Scientist: The target is a bacterial protein of the nuclear transport factor 2 family, and the binder is a 70-residue minibinder.

Target: MRPDPAAGIARAQRYISRTPGSQGMVSTLSDFAARQQIEDVVVRMFVATDERDWATLKACFTDPFVLDMTSMVGGAPTSMTPGQVADAWAEGFKTLDHVHHQIGNLRTSVTGPAATVRCYGVALHHRGGITAADKTRRFVGTYELGLEMEAGNWRIAKLVFLLKFIDGNLSLESAS

Starting binder: MADKSSFDEALEKLRIFRSKAKGPDSPEYKEFAKYVKNLSDDEKDFLRAMYDEFPFDGPDLEELFLKKKR

This is the structural model for those sequences.
């Protein structure tokens, strides 16, 4: 008789959920599945951005959503449509050969139809055809994302970047 | 010229202006405009890229980033 993998999962879930105040973020199997779907949306958003797949990018967001880049450029959090952010990023990236977002250390919390994801992020900008030796600009920080369940789909309702530092060649656009 | 500190200062000035965002007749706008006009072309291009990528609900800054014609 082979061991039943589902029985092992159920036992572990009972152990996790019976310790109030010391529980991790995952408390049930259904929370685990939602967590995977939520993290898939966050990853898809960054990959779509890097691939300049604007249709996929726009589908990751609620309409409107909140963009908070105040740690980077000041001002206030801004209500935007998905089309507005796609247009801004297409314009802002147009001189760059590559944009690359590397994320990690994801921490996800789900409460009913709402979720948050916090992660580390490194955004790399690269322009290869310039004369300067350093061809990259690097933004290092953390992301905080709010997500909402909307008609059966998780979508990003808030995107916050918390900049720690910028490194590399900041004048990528100017070199000719 | 490879001194990152001048780019960091320019970005900090942009942050301060955007957080206080006043119209073209204000002292805040005039001081920021004066600062930007004295920046190098490389610094202007950097600020322009940050301005373009991150939408701003305030006065239009497009003319501040113009370079001299060649």
């Amino acid at each position: 008789m082979r061991p039943d993998p589902a029985a092992g999962i159920a036992r572990a879930q009972r152990y996790i959920s019976r310790t109030p105040g010391s529980q991790g973020m995952v408390s049930t199997l259904s929370d685990f599945a939602a967590r995977q779907q939520i993290e898939d949306v966050v990853v898809r958003m960054f990959v779509a951005t890097d691939e300049r797949d604007w249709a996929t990018l726009k589908a990751c967001f609620t309409d409107p959503f909140v963009l908070d880049m105040t740690s980077m450029v000041g001002g206030a959090p801004t209500s935007m449509t998905p089309g507005q952010v796609a247009d801004a990023w297409a314009e802002g990236f147009k001189t760059l050969d590559h944009v690359h977002h590397q994320i990690g250390n994801l921490r996800t919390s789900v409460t009913g139809p709402a979720a948050t994801v916090r992660c580390y992020g490194v955004a790399l900008h690269h322009r290869g055809g310039i004369t300067a030796a350093d061809k990259t600009r690097r933004f290092v920080g953390t992301y905080e994302l709010g997500l909402e369940m909307e008609a059966g789909n998780w979508r990003i309702a808030k995107l916050v970047f918390l900049l720690k530092f910028i490194d590399g060649n900041l004048s990528l656009e100017s070199a000719s | 010229m490879a001194d990152k500190s001048s780019f960091d200062e320019a970005l900090e000035k942009l942050r301060i202006f955007r957080s206080k965002a006043k119209g073209p007749d204000s002292p805040e706008y005039k001081e920021f405009a004066k600062y930007v006009k004295n920046l190098s072309d490389d610094e202007k291009d950097f600020l322009r890229a940050m301005y373009d990528e991150f939408p701003f609900d305030g006065p239009d800054l497009e003319e501040l980033f113009l370079k001299k014609k060649r």

What is the site like?

Colleague: It includes a largely hydrophobic patch around target Met72, Val73 and Phe139, exposed backbone from Ser71 to Gly75, a helix bearing Ala88 and Glu91, and a tail with Leu170. The binder approaches with its first and third helices and a loop. Every structure and outcome here is a computer prediction, with no experiment behind it.

Scientist: How does the binder fare with L11Y+D52N+E53K?

Colleague: It ranks far worse than the parent, our best design so far. In the parent, Leu11 grazes target Met72, Val73 and Ile166, Asp52 sits by the similarly charged target Glu91, and Glu53 rests against target Phe93. The mutant has no reliable placement, and the blame can't be divided among its mutations.

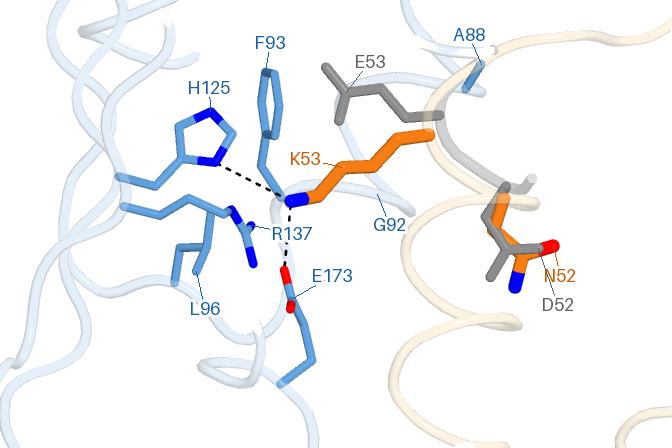
E53K and D52N near target Gly92, Phe93 and His125, with old side chains gray, new ones orange and target residues blue. Dashes in these pictures mark polar contacts in a single prediction; the text follows the consensus of the predictions, so the two can differ.

Scientist: What about L14V, in the first helix?

Colleague: It is predicted to be harmful. Leu14 only brushes target Val73, and the valine mutant's position is uncertain. Valine is shorter and less suited to a helix, so it may lose reach or unsettle the fold.

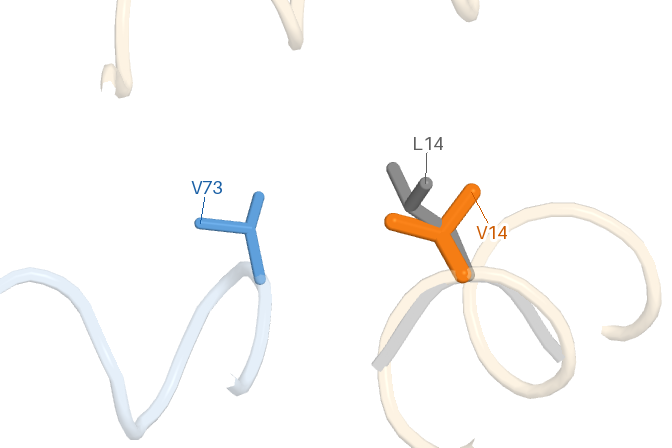
L14V beside target Val73.

Scientist: And R15E?

Colleague: It is predicted to impair binding severely. Arg15, in the first helix, hydrogen-bonds to the backbone of target Ser71 and Met72 and lies along Met72, Val73 and Gly74. No dependable complex emerges with glutamate, plausibly because its side chain cannot donate hydrogen bonds to backbone carbonyls.

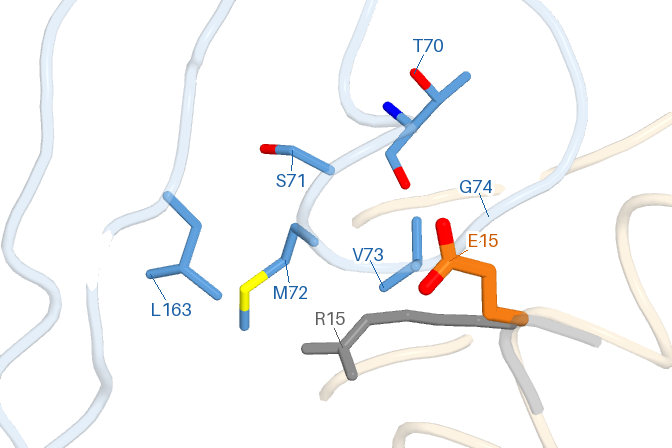
R15E, laid onto the parent's pose, near target Ser71, Met72 and Val73.

Scientist: What happens with F7R+L11K+D52E?

Colleague: That ranks much worse, with no clear docking. Binder Phe7 normally leans on target Leu170 and Ser171. Charges at 7 and 11 may suit their greasy neighbors poorly, and Glu52 keeps a negative charge that could repel target Glu91, but these effects aren't separable.

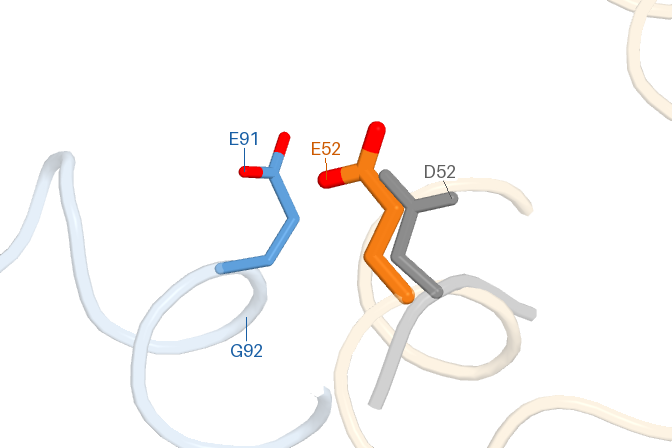
D52E, laid onto the parent's pose, near target Glu91 and Gly92.

Scientist: Then F7L by itself?

Colleague: The prediction is that it impairs binding, and the placement becomes doubtful. Leucine is still hydrophobic, so the broad ring may be what suits target Leu170 and Ser171.

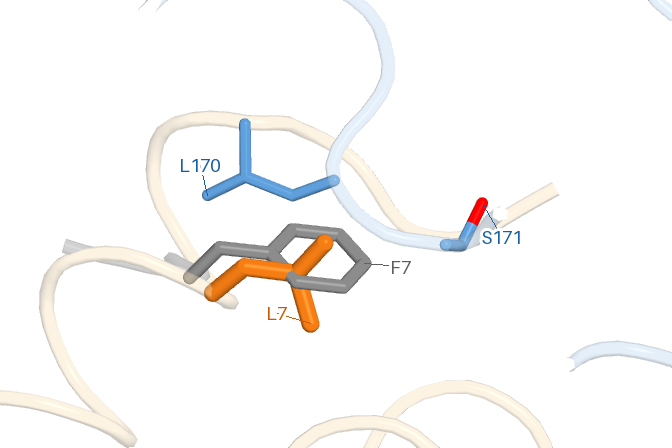
F7L beside target Leu170 and Ser171.

Scientist: How about F7E+D42E+M50A?

Colleague: It is predicted to be very harmful. Besides losing the ring, it alters the third helix, where Asp42 hydrogen-bonds to target Ser174 and Met50 nestles against target Met72 and Phe139. Alanine could leave a gap there, though with no trustworthy complex, any of these mutations might be responsible.

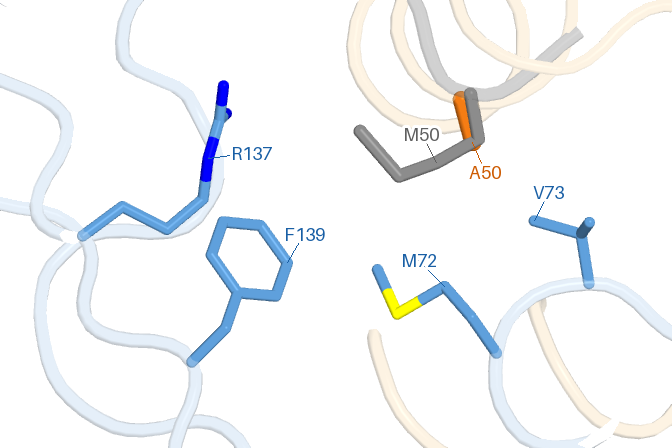
M50A, laid onto the parent's pose, near target Met72 and Phe139.

Scientist: What does L14N do?

Colleague: It ranks far worse, and again finds no settled position. The light contact of Leu14 with target Val73 hardly explains that. Asparagine is polar and a poor helix former, so together with the milder valine result, it suggests leucine supports the binder's own structure.

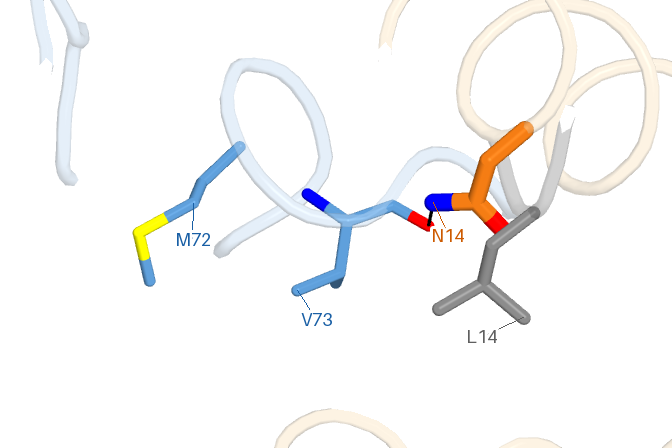
L14N near target Met72 and Val73.

Scientist: And K4Q+F7K+S19T, all in the first helix?

Colleague: This mutant ranks worse. In the parent, Lys4 hydrogen-bonds to the backbone of target Ile166 and touches Leu170, while Ser19 bonds to the backbone of target Gly75. The new contacts are too uncertain to read. Losing Phe7 is a suspect, given F7L, but the other mutations may contribute.

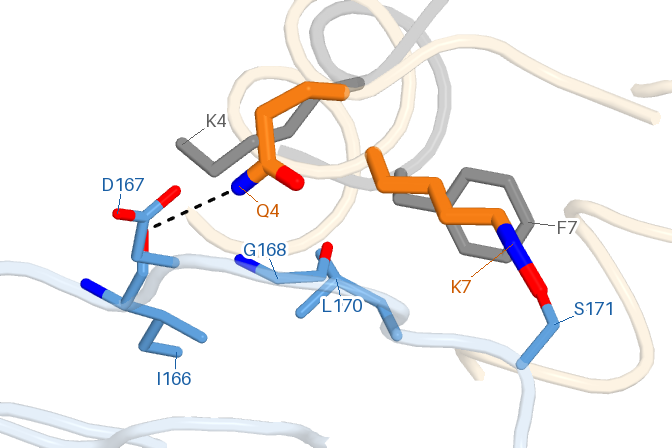
K4Q and F7K near target Ile166, Gly168 and Leu170.

Scientist: What about L11Y alone?

Colleague: It is predicted to be strongly harmful, leaving no convincing complex. Tyrosine may be too bulky or polar where Leu11 skims target Met72, Val73 and Ile166. It could account for the L11Y+D52N+E53K result by itself. The starting design remains the parent.

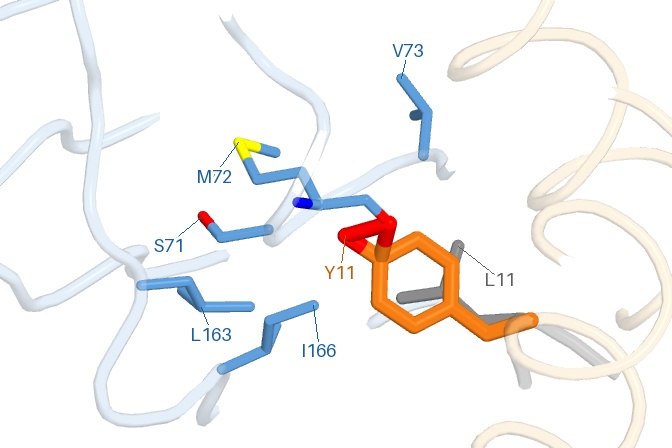
L11Y near target Met72, Val73 and Ile166.

Scientist: How does P55A do, in the loop after the third helix?

Colleague: It is predicted to improve binding, and becomes the parent. Pro55 rests on target Met80 and Ala88, whereas Ala55 meets Val73. Binder Leu14 now settles against Val73 too, Arg18 adds a hydrogen bond to the target Gly74 backbone and contact with Gly75, and Asp52 is no longer close to target Glu91. Freeing the backbone from proline's ring may let the binder reseat itself.

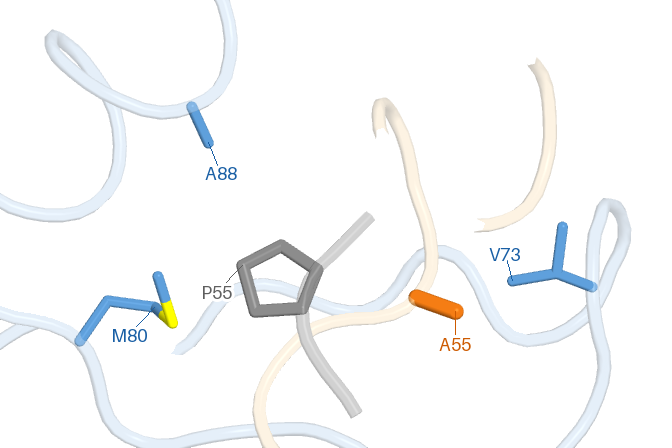
P55A with target Val73, Met80 and Ala88.

Scientist: And F56P, next door?

Colleague: It is predicted to be helpful, and is carried forward with Ala55. Pro56 touches target Leu67, Met80 and Ala88 just as Phe56 does, and binder Asp52 is back near target Glu91, so the contacts don't explain the gain. Perhaps proline here stiffens the loop in a useful shape.

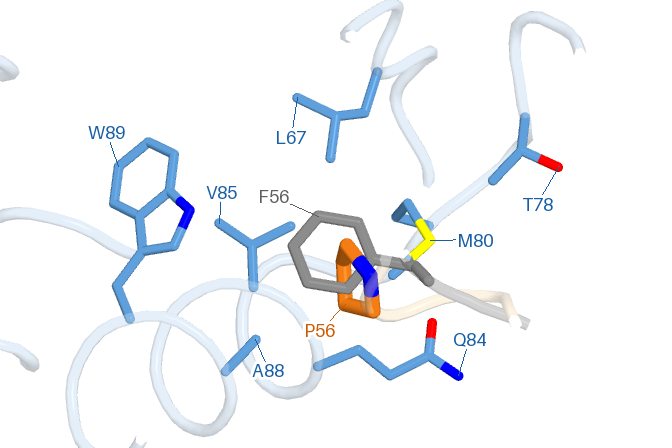
F56P near target Leu67, Met80 and Ala88.

Scientist: What about D41N?

Colleague: It is predicted to be harmless, ranking about level with the parent, and isn't kept. Neither side chain at this third-helix position makes lasting contact with the target, so the charge probably matters little.

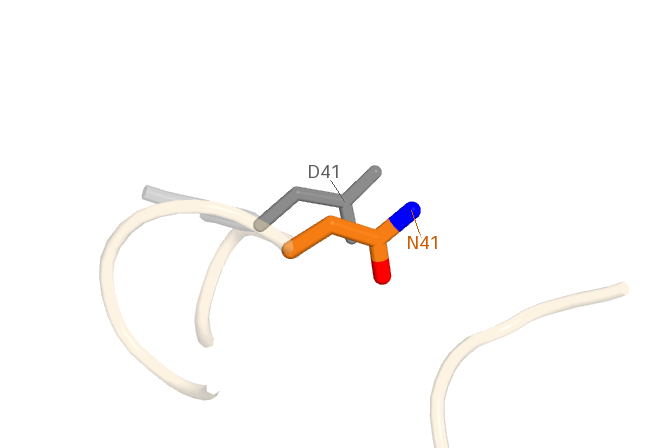
D41N, with no target residue close enough to draw.

Scientist: How does R15F compare?

Colleague: It ranks far worse. Phe15 still lies against target Val73 and Gly74, but loses the Met72 contact and the hydrogen bonds to the Ser71 and Met72 backbone. Binder Asp42 gains contact with target Ser174, evidently too little to compensate. As with glutamate, the missing hydrogen-bond donor is a likely cause.

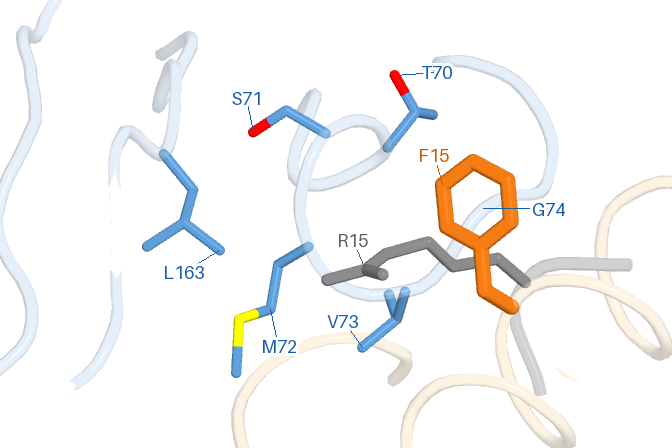
R15F near target Ser71, Met72, Val73 and Gly74.

Scientist: And M50F?

Colleague: It is predicted to impair binding greatly. Yet Phe50 meets target Met72 and Phe139 just as methionine does, while binder Glu53 gains a hydrogen bond to target His125 and binder Asp57 reaches target Met80. The contacts don't account for the drop, though a rigid ring may fit this space badly.

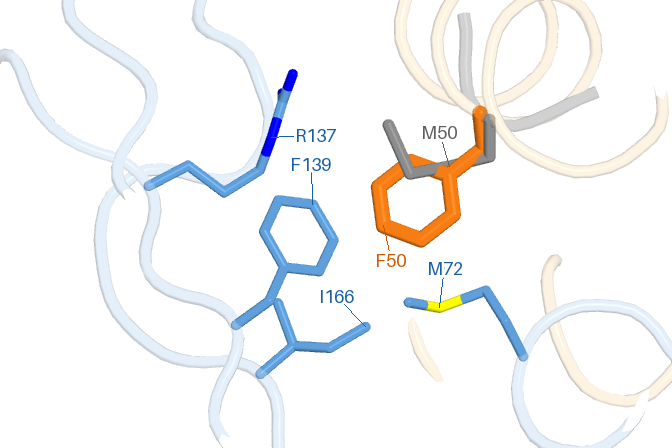
M50F near target Met72, Arg137 and Phe139.

Scientist: What about K4N+M50I+D52T?

Colleague: It ranks better and replaces the parent. By now Lys4 only skims target Asp167 and Leu170, whereas Asn4 hydrogen-bonds to the Gly168 backbone and rests on Leu170. Ile50 keeps the contacts with target Met72 and Phe139. Thr52 removes the negative charge beside target Glu91 and fits against Ala88, Glu91 and Gly92, while binder Glu53 gains contact with target Trp89. Each could help, but none is tested alone.

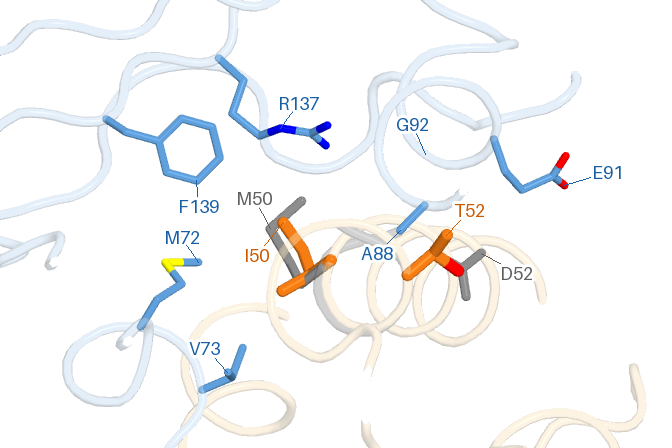
M50I and D52T near target Met72, Phe139, Ala88 and Glu91.

Scientist: Which design is best overall?

Colleague: The one carrying K4N+M50I+D52T+P55A+F56P. It ranks far better than the start, and its interface is predicted with confidence.

Final binder: MADNSSFDEALEKLRIFRSKAKGPDSPEYKEFAKYVKNLSDDEKDFLRAIYTEFAPDGPDLEELFLKKKR

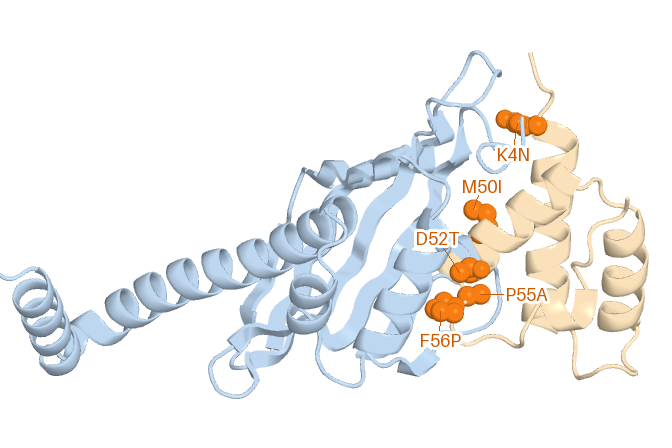
The final complex, with the target pale blue, the binder pale orange and side chains that differ from the start as orange spheres.

Scientist: So what does this target want from a binder?

Colleague: The predictions favor hydrogen-bond donors facing the target backbone from Met72 to Gly75, above all binder Arg15, accompanied by Arg18 and Ser19. They favor binder Leu11 and Leu14 by target Met72 and Val73, and an aromatic Phe7 on target Leu170. Binder Phe46 also meets Leu170, and Phe54 covers target Met69, Met72, Val73 and Phe139, though neither is varied. In the loop, they favor alanine at 55 and proline at 56. As a set, they favor Asn4, an aliphatic Ile50 and an uncharged Thr52 beside target Glu91. They argue against tyrosine at 11, phenylalanine at 50, shorter or polar residues at 14, and giving up Phe7 or Arg15.